# Designing an antibody against a bacterial ribbon-helix-helix protein

The target is a bacterial protein containing a ribbon-helix-helix domain. Its binding site spans helices and loops, mixing hydrophobic side chains with charged ones.

Target sequence: MGRSTHFRLMNPLEPHTRNVTIGGNRTSIRLERQFWSGLEEIVTREGVPMNALVSRIRASQRGDGSLSSAVRVFIQAYFFALAHNRRPVVPKGYA

The binder is an antibody Fv, with this starting sequence: VH: QVQLVQSGAEVKKPGASVKVSCKASGYTFTHHYMHWVRQAPGQGLEWMGEIFPGNGETNYNEKFKSRVTMTRDTSTSTVYMELSSLRSEDTAVYYCARSQLFDALLLWGQGTTVTVSS VL: DIQMTQSPSSLSASVGDRVTITCRASQGSDDDLAWYQQKPGKAPKLLIYSASERQTGVPSRFSGSGSGTDFTFTISSLQPEDIATYYCQQSSDNSYTFGQGTKLEIK

In silico complex, binder last:
């Protein structure tokens, strides 16, 4: 706390790949560093593990978009809602 | 340390009102729903409603909607639940609880016993 | 409103037994079903959320499964400290509903 007012910027478009487990299967997700940081912050705030969160996002997809894109959209929507004093909404997982 | 601390036990007569408080600490108060759940002696859990402290919006169980009011004070990180027109059936332990993103009630207060008797 | 029917209402089992509790929702859901443990005089404790996700710190003998309207909670090998009342809970748009509870005792 109380550190510099900005963080050191690396290439913000450089993607990093991580594996997550969805339905017992390993799946690779490729996200830019800032999105990994955002996702990790949501995990901490909500007390839910990353696999659970990503699995829920995957389950809400209709098979027409990339998982990485869906995760980025969710991260943006989460923090946008909080910035406007509104409850973040998680996509529903049934179809 | 993350915790929810509730006000002390209350004894009320039928027809009165009760206001229970729940003070949050250790997390960002305005970013998570707070819920109220009650439990009559020997009975199960009953959801009464929720408030989002970030904007004060509430959703009440229809059973209580005409008698319950939930409010918050962001300067003290405290939510309140007021139940009016008390009956003996309202004798219960009243819990506040904070939900997490998947709508599970992760953090619970210690409970407040409200006894309604003539 | 969704109603939750929990079975059984009470049950008695021996240490080491496999224990199964079920919940049935009156209408389909998005699998946001949670299971709670409550010991006498204490607040409920979250064990399982999203039907099958174990909360951090919860022993692996506790598990949940199911989807739609039918959900199952299992203790794979009952321990003495697992004596409690167990509740399921489902959320829907702007509403939360608990099952009536299952009181678990050691025989």
């Amino acid at each position: 706390m109380g550190r510099s007012t900005h963080f050191r910027l690396m290439n913000p478009l450089e993607p990093h790949t991580r594996n997550v487990t969805i339905g017992g299967n390993r799946t690779s997700i490729r996200l830019e560093r800032q999105f990994w940081s955002g996702l990790e912050e949501i995990v901490t705030r909500e007390g839910v593990p990353m696999n659970a969160l990503v699995s829920r996002i995957r389950a809400s997809q209709r098979g027409d978009g990339s998982l990485s894109s869906a995760v980025r959209v969710f991260i943006q929507a989460y923090f946008f809602a909080l910035a406007h004093n509104r409850r973040p909404v998680v996509p529903k997982g049934y179809a | 340390q993350v915790q929810l601390v509730q006000s002390g036990a209350e004894v009320k007569k039928p027809g009165a009102s009760v206001k229970v408080s729940c003070k949050a600490s250790g997390y960002t108060f305005t970013h998570h729903y707070m819920h109220w759940v009650r439990q009559a002696p020997g009975q199960g859990l009953e959801w009464m409603g929720e408030i989002f402290p970030g904007n004060g919006e509430t959703n009440y169980n229809e059973k209580f909607k005409s008698r319950v009011t939930m409010t918050r004070d962001t300067s003290t990180s405290t939510v309140y639940m007021e139940l009016s027109s008390l009956r003996s059936e309202d004798t219960a332990v009243y819990y506040c609880a904070r939900s997490q993103l998947f709508d599970a009630l992760l953090l619970w207060g210690q409970g407040t016993t409200v006894t309604v008797s003539s | 409103d969704i109603q939750m029917t929990q079975s059984p209402s009470s049950l008695s089992a021996s240490v080491g037994d496999r224990v199964t509790i079920t919940c049935r929702a009156s209408q389909g859901s998005d699998d946001d079903l949670a299971w709670y443990q409550q010991k006498p005089g204490k607040a409920p404790k979250l064990l399982i959320y999203s039907a099958s996700e174990r909360q951090t710190g919860v022993p692996s003998r506790f598990s949940g499964s199911g989807s739609g309207t039918d959900f199952t909670f299992t203790i794979s090998s009952l321990q003495p400290e697992d004596i409690a009342t167990y509740y399921c809970q489902q959320s829907s748009d702007n509403s939360y509903t608990f099952g009536q509870g299952t009181k678990l005792e050691i025989k």

All structures and binding effects here are model predictions, and experiments might show something different. Numbering is sequential along each chain and follows no antibody scheme. Binder residues are marked heavy or light; all others belong to the target.

## Heavy Phe102→Glu + heavy Asp103→Ser + light Tyr49→Arg

Does this triple variant lose or gain affinity relative to the starting design? It is predicted to lose a great deal.

Initially, heavy Phe102 in CDR-H3 nestles among target Val48, Ala52, Leu53, Arg56 and Val90. Heavy Asp103 forms a salt bridge with Arg87, and light Tyr49 rests against Val48. The variant cannot be placed reliably on the target, and this step alone cannot divide the blame.

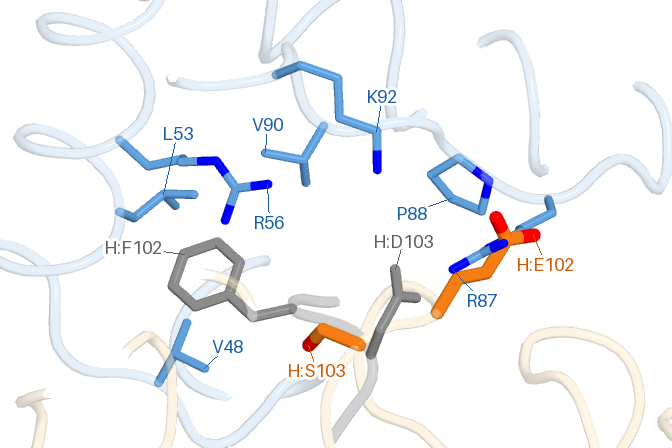
Heavy Phe102→Glu + heavy Asp103→Ser, laid onto the earlier pose near target Val48, Leu53, Arg56, Arg87, Pro88, Val90 and Lys92, with old side chains gray, new ones orange and target residues blue. These views use one predicted model apiece and draw its polar contacts as dashes; the discussion ignores those that don't recur across predictions.

## Heavy Phe102→Glu

Would heavy Phe102→Glu alone be a setback? Yes, predicted binding worsens sharply.

Again no dependable binding arrangement emerges. The phenyl ring occupies a largely hydrophobic patch, where glutamate probably sacrifices packing and brings a charge that is costly to bury.

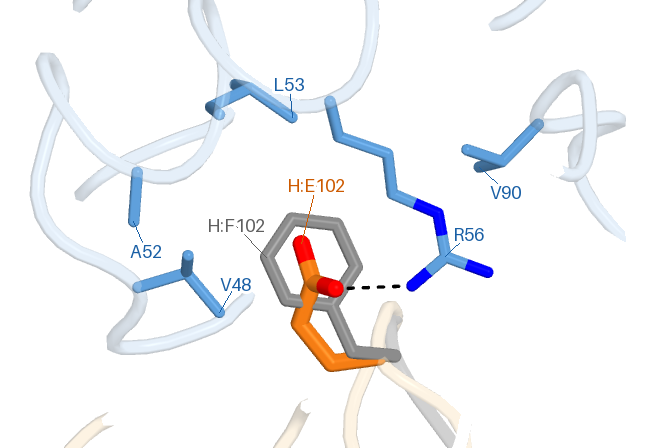
Heavy Phe102→Glu beside target Val48, Ala52, Leu53, Arg56 and Val90.

## Heavy Phe102→Ile

Does heavy Phe102→Ile strengthen or weaken the complex? It greatly weakens the modelled complex.

Isoleucine is hydrophobic, yet the binder's position becomes uncertain here too. This suggests that shape matters: a shorter side chain, branched near the backbone, may not cover the patch as the flat ring does.

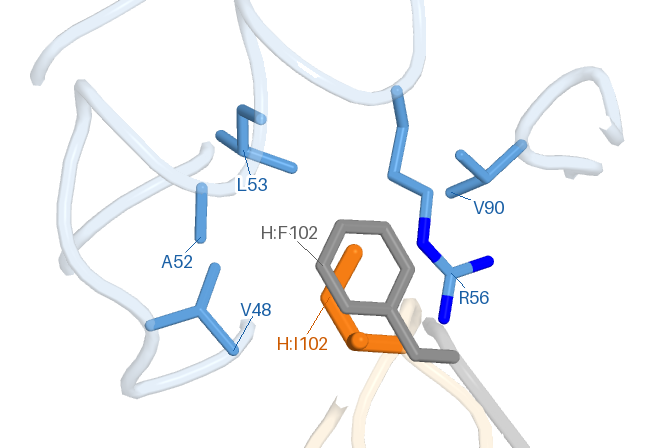
Heavy Phe102→Ile beside target Val48, Ala52, Leu53, Arg56 and Val90.

## Light Ser29→Asn

Is affinity lost or gained with light Ser29→Asn? Neither, according to the prediction.

This CDR-L1 position has no lasting contact with the target as either serine or asparagine, which likely explains the indifference. The starting design remains the best design so far.

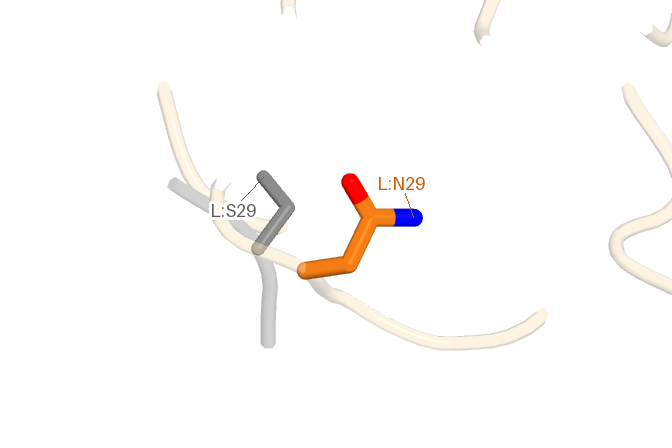
Light Ser29→Asn, with no target residue close enough to draw.

## Heavy Phe52→Asp + heavy Phe102→Ile + light Ser29→Met

Would these mutations set the binder back? Yes, computed binding is far worse.

Heavy Phe52 in CDR-H2 had lain along target Asn85, Arg86 and Arg87. With its ring and that of heavy Phe102 gone, the new contacts cannot be assigned with confidence. Heavy Phe102→Ile is very damaging alone, so the step says little about the other mutations.

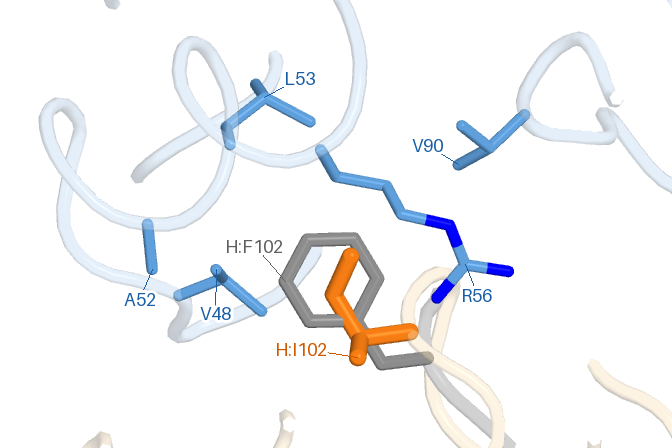
Heavy Phe102→Ile with target Val48, Ala52, Leu53, Arg56 and Val90.

## Light Tyr49→Lys

Does light Tyr49→Lys make the complex stronger or weaker? Much weaker, the prediction says.

This framework tyrosine leans on target Val48, and with lysine there is no trustworthy placement of the binder. A flexible, positive side chain is probably a poor substitute for a ring beside valine. The arginine tried here earlier fits that reading, though it came with other mutations.

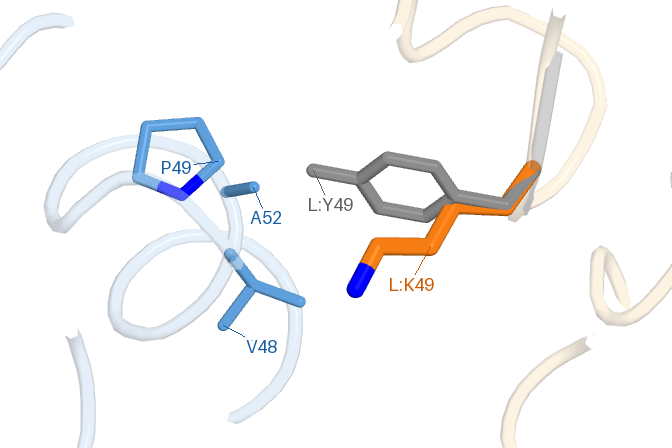
Light Tyr49→Lys, laid onto the earlier pose near target Val48, Pro49 and Ala52.

## Heavy Leu106→Gln

Does the heavy Leu106→Gln variant lose or gain affinity? It gains predicted affinity.

Leucine at this CDR-H3 position only grazes target Glu46. Glutamine hydrogen-bonds to the backbone of Glu46 and Gly47, so its amide appears to use polar groups that a hydrocarbon cannot. The variant becomes the best design so far.

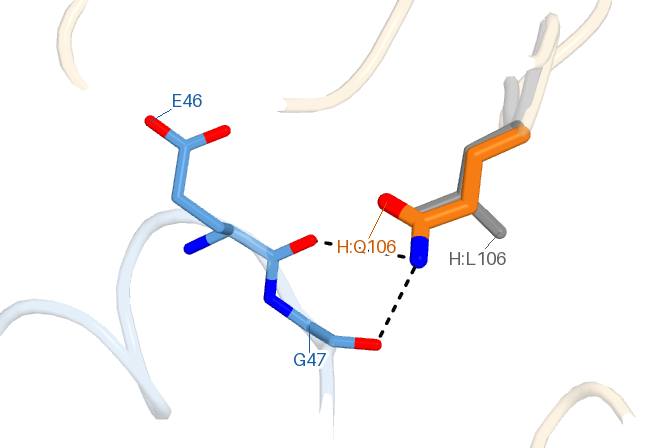
Heavy Leu106→Gln beside target Glu46 and Gly47.

## Heavy Gln106→Met + light Asp32→Glu + light Ser50→Thr

Would this combination be a move backward? No, in the model it is more like standing still.

Heavy Met106 gives up the backbone hydrogen bonds and only brushes Glu46 and Gly47. Light Asp32 had salt bridges to Arg56 and Lys92, of which glutamate keeps the first. Light Thr50 skims Arg56, as serine did. These contacts do not explain why the losses cost nothing overall. The mutations are not kept.

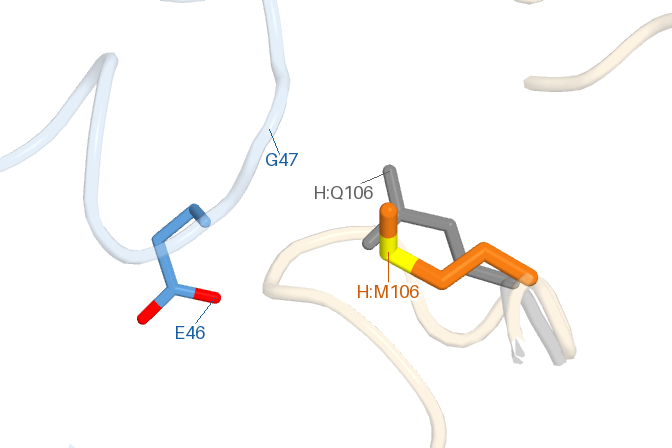
Heavy Gln106→Met beside target Glu46 and Gly47.

## Heavy Tyr33→Asp

Does heavy Tyr33→Asp strengthen or weaken the complex? It is predicted to strengthen it.

The CDR-H1 tyrosine lies against target Arg87. Aspartate keeps that contact and adds a salt bridge, while heavy Asp103 loses its own bridge to Arg87 and heavy Phe52 shifts its packing from Asn85 to Pro88. A compact polar partner here seems to suit the arginine better than a bulky ring. The mutation is carried forward alongside heavy Gln106.

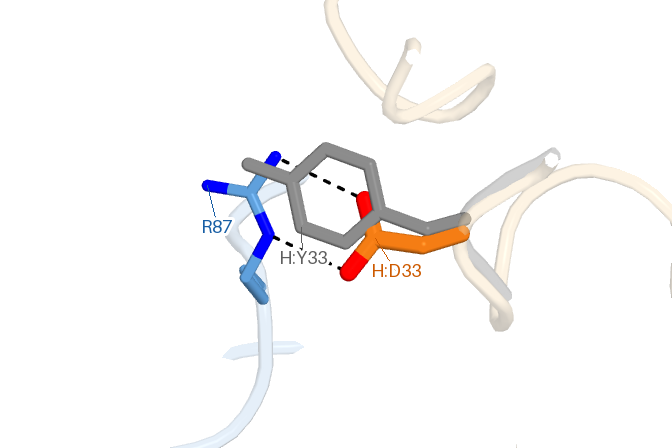
Heavy Tyr33→Asp beside target Arg87.

## Heavy Leu101→Pro

Against the best design so far, does heavy Leu101→Pro lose or gain affinity? The predicted loss is large.

Heavy Leu101 packs against target Glu46, Phe74 and Val90, and its backbone hydrogen-bonds to Glu46. Proline touches Glu46, Val48 and Val90 but loses both Phe74 and the hydrogen bond, plausibly because it has less reach and no backbone NH. Elsewhere, light Asp30 meets Ala95 and light Glu53 leaves Ala52. Leucine stays.

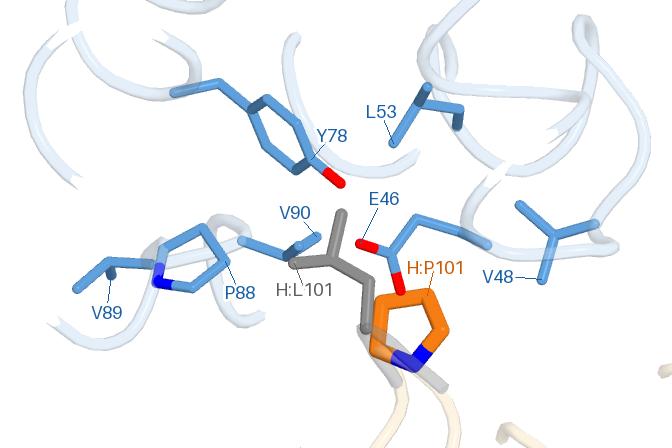
Heavy Leu101→Pro among target Glu46, Val48, Leu53, Tyr78, Pro88, Val89 and Val90.

## Light Asp30→Ser

Would light Asp30→Ser be a setback? No, expected binding stays about level.

The aspartate has no consistent target partner in this design, and serine only just reaches Lys92 and Gly93. New packing of heavy Leu101 against Pro88 and light Ser67 against Ala95 brings no evident benefit, and aspartate is retained.

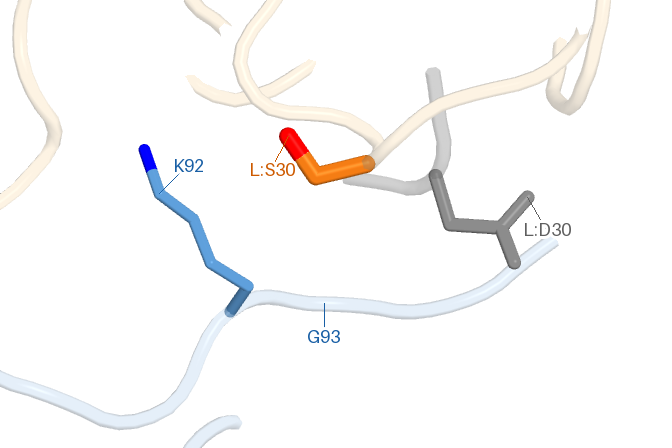
Light Asp30→Ser near target Lys92 and Gly93.

## Light Ser92→Tyr

Does light Ser92→Tyr tighten or loosen the complex? It does neither in the model.

Neither residue holds a target contact from this CDR-L3 position, so the ring apparently finds nothing to grip. Heavy Leu101 again picks up Pro88, but the mutation is not adopted.

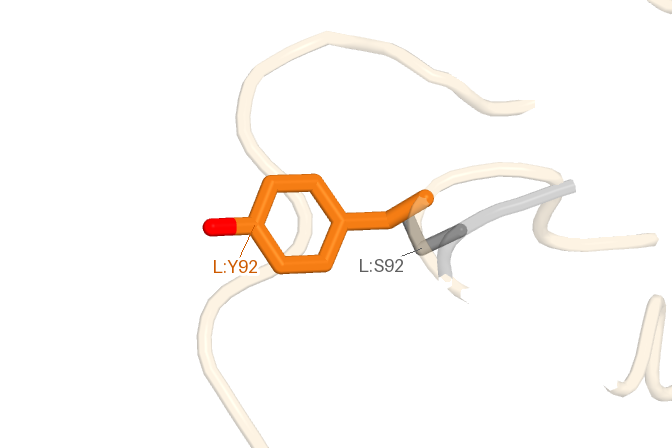
Light Ser92→Tyr, with no target residue near enough to show.

## Heavy Phe52→Met

Is affinity lost or gained with heavy Phe52→Met? Computed affinity falls steeply.

The ring spans target Arg86, Arg87 and Pro88, whereas methionine makes no stable contact. Nearby heavy Asn55 also loses its hydrogen bond to the Asn85 backbone. A restored bridge from heavy Asp103 to Arg87 and packing of heavy Leu101 against Pro88 do not compensate. This target loop seems to need a broad, rigid surface, and phenylalanine remains.

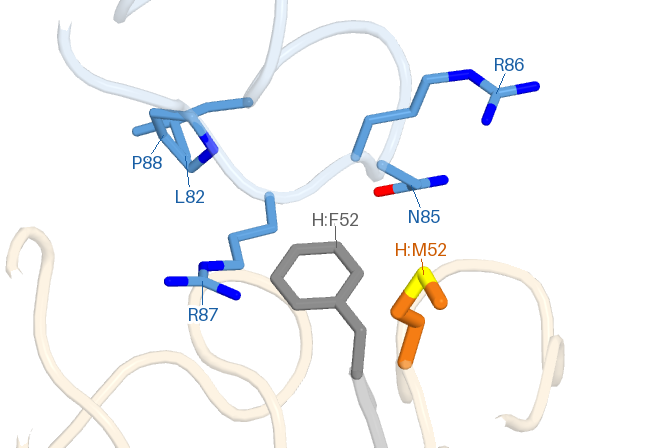
Heavy Phe52→Met beside target Leu82, Asn85, Arg86, Arg87 and Pro88.

## Light Ser91→Gly

Would light Ser91→Gly cost the binder ground? No, predicted binding is about the same.

Neither serine nor glycine engages the target steadily, suggesting again that this part of CDR-L3 contributes little directly. Heavy Leu101 gains the Pro88 contact, and the best design so far is unchanged.

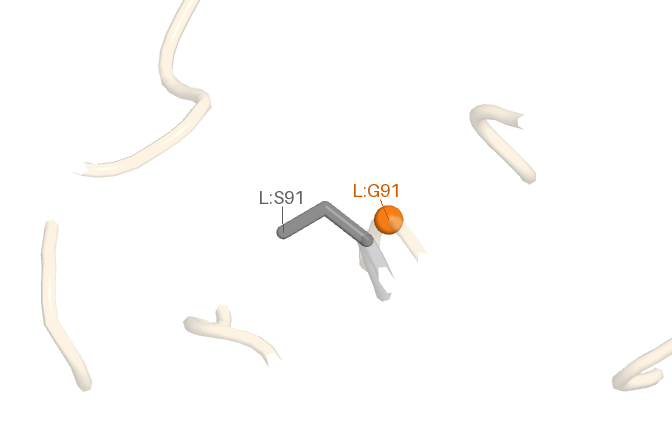
Light Ser91→Gly, with no target residue within drawing range.

## Heavy Phe102→Tyr

Does heavy Phe102→Tyr strengthen or weaken the complex? It weakens the predicted complex.

Tyrosine preserves packing with target Val48, Ala52, Leu53 and Arg56, adds Val90, and hydrogen-bonds to the backbone of Ala52 and Leu53. Heavy Phe52, however, loses Pro88. The local contacts alone do not explain the decline, although burying a hydroxyl may cost more than its bonds repay. The mutation is dropped.

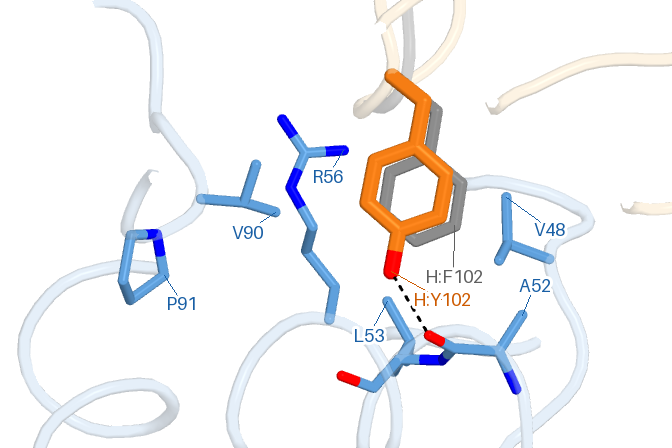
Heavy Phe102→Tyr among target Val48, Ala52, Leu53, Arg56, Val90 and Pro91.

## Heavy His32→Lys + heavy Gln100→Trp + heavy Phe102→Leu

Does this variant lose or gain affinity? It is expected to lose affinity.

Heavy Lys32 trades histidine's contact with Arg45 for packing on Glu46 and a hydrogen bond to that residue's backbone. Heavy Trp100 covers Gly47, Val48 and Pro49, where glutamine only grazed Glu46 and Val48. Heavy Leu102 keeps the ring's partners.

Elsewhere, heavy Asp103 gains a salt bridge to Arg56 and light Asp30 bonds to the Gly93 backbone. However, heavy His31 leaves Leu82, heavy Phe52 leaves Pro88, and heavy Leu101 loses its backbone bond to Glu46. No single mutation can be blamed, and none is kept.

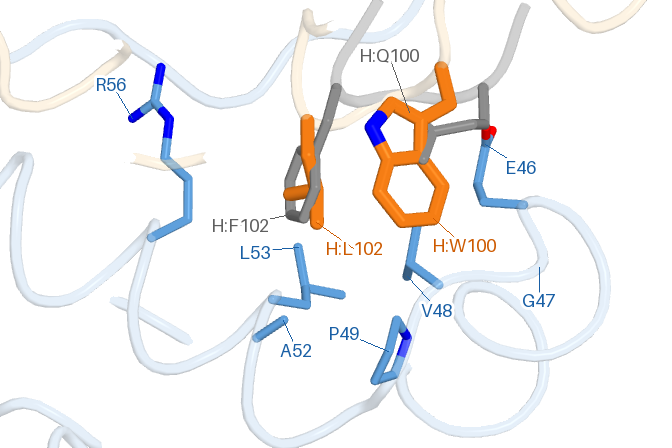
Heavy Phe102→Leu + heavy Gln100→Trp near target Glu46, Gly47, Val48, Pro49, Ala52, Leu53 and Arg56.

## Heavy His31→Asp + heavy Asp33→Thr + heavy Gln106→Ile

Would these mutations move the binder backward? No, predicted binding improves.

Heavy Asp31 turns histidine's hydrogen bond with target Arg45 into a salt bridge and stays against Leu82. Heavy Thr33 replaces aspartate's packing and salt bridge with a hydrogen bond to Arg87, which now pairs with heavy Glu50. Heavy Ile106 loses the backbone bonds to Glu46 and Gly47 and scarcely reaches them.

Giving both arginines acidic partners may outweigh that loss, though no mutation is tested separately. All three are carried forward.

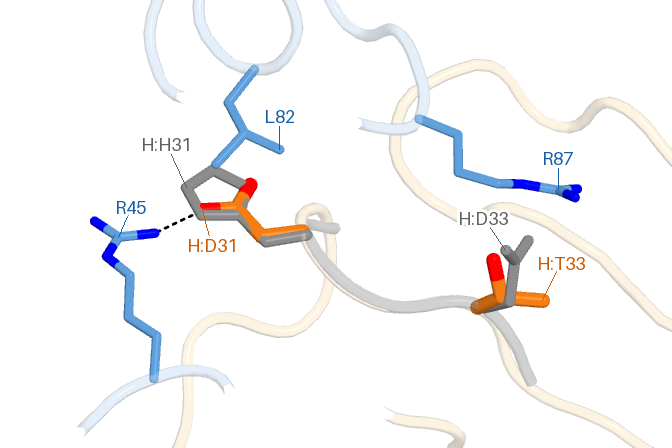
Heavy His31→Asp + heavy Asp33→Thr beside target Arg45, Leu82 and Arg87.

## Heavy Phe102→Trp

Does heavy Phe102→Trp make the complex stronger or weaker? Weaker, as modelled.

Tryptophan still meets target Val48, Ala52, Leu53 and Arg56 but loses Val90, while heavy Phe52 loses Pro88. The larger ring system may fit the patch less well and shift the surrounding interface. Phenylalanine is retained.

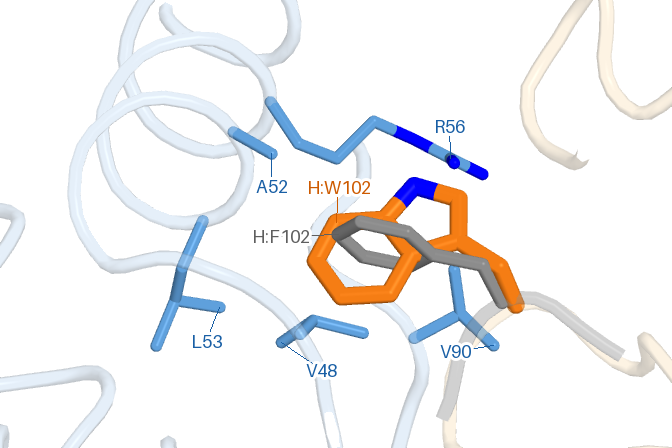
Heavy Phe102→Trp beside target Val48, Ala52, Leu53, Arg56 and Val90.

## The resulting design

The best design overall carries heavy His31→Asp + heavy Tyr33→Thr + heavy Leu106→Ile relative to the start. It is predicted to bind far better, and its interface is modelled with confidence.

Final sequence: VH: QVQLVQSGAEVKKPGASVKVSCKASGYTFTDHTMHWVRQAPGQGLEWMGEIFPGNGETNYNEKFKSRVTMTRDTSTSTVYMELSSLRSEDTAVYYCARSQLFDALILWGQGTTVTVSS VL: DIQMTQSPSSLSASVGDRVTITCRASQGSDDDLAWYQQKPGKAPKLLIYSASERQTGVPSRFSGSGSGTDFTFTISSLQPEDIATYYCQQSSDNSYTFGQGTKLEIK

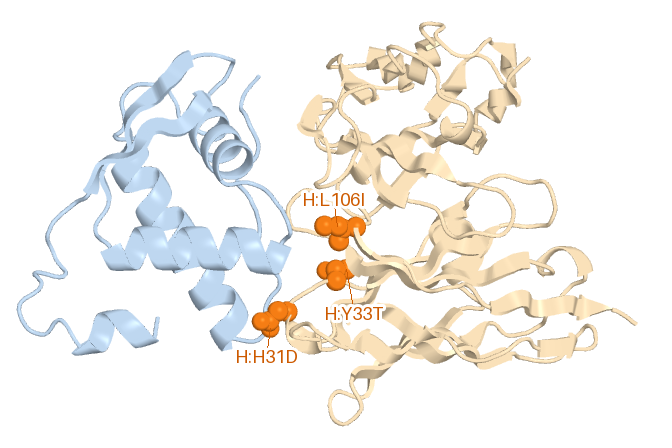
The whole final complex, with the target pale blue, the binder pale orange and side chains that differ from the start as orange spheres.

## What this target wants from a binder

The predictions favor a closely fitted hydrophobic center. Heavy Phe102 covers the patch around target Val48, Ala52 and Leu53, while heavy Leu101 reaches Phe74, Tyr78 and Val90 and offers its backbone to Glu46. Aromatic rings are also preferred at heavy Phe52, along Arg86 to Pro88, and at light Tyr49, although the latter is not a main contact in the final complex.

Around this center, they favor acidic and small polar partners for the target's positive charges: heavy Asp31 for Arg45, heavy Thr33 and heavy Glu50 for Arg87, and light Asp32 for Arg56. Light Asp30 also ends up paired with Lys92, though replacing it earlier makes little difference. At heavy position 106, glutamine improves on leucine, but its hydrogen bonds are not essential.

The predictions argue against changing the size or polarity of heavy Phe102, and against proline at heavy 101, methionine at heavy 52 or lysine at light 49. The single mutations at light 29, 91 and 92, which lack steady target contacts, offer no computed gain.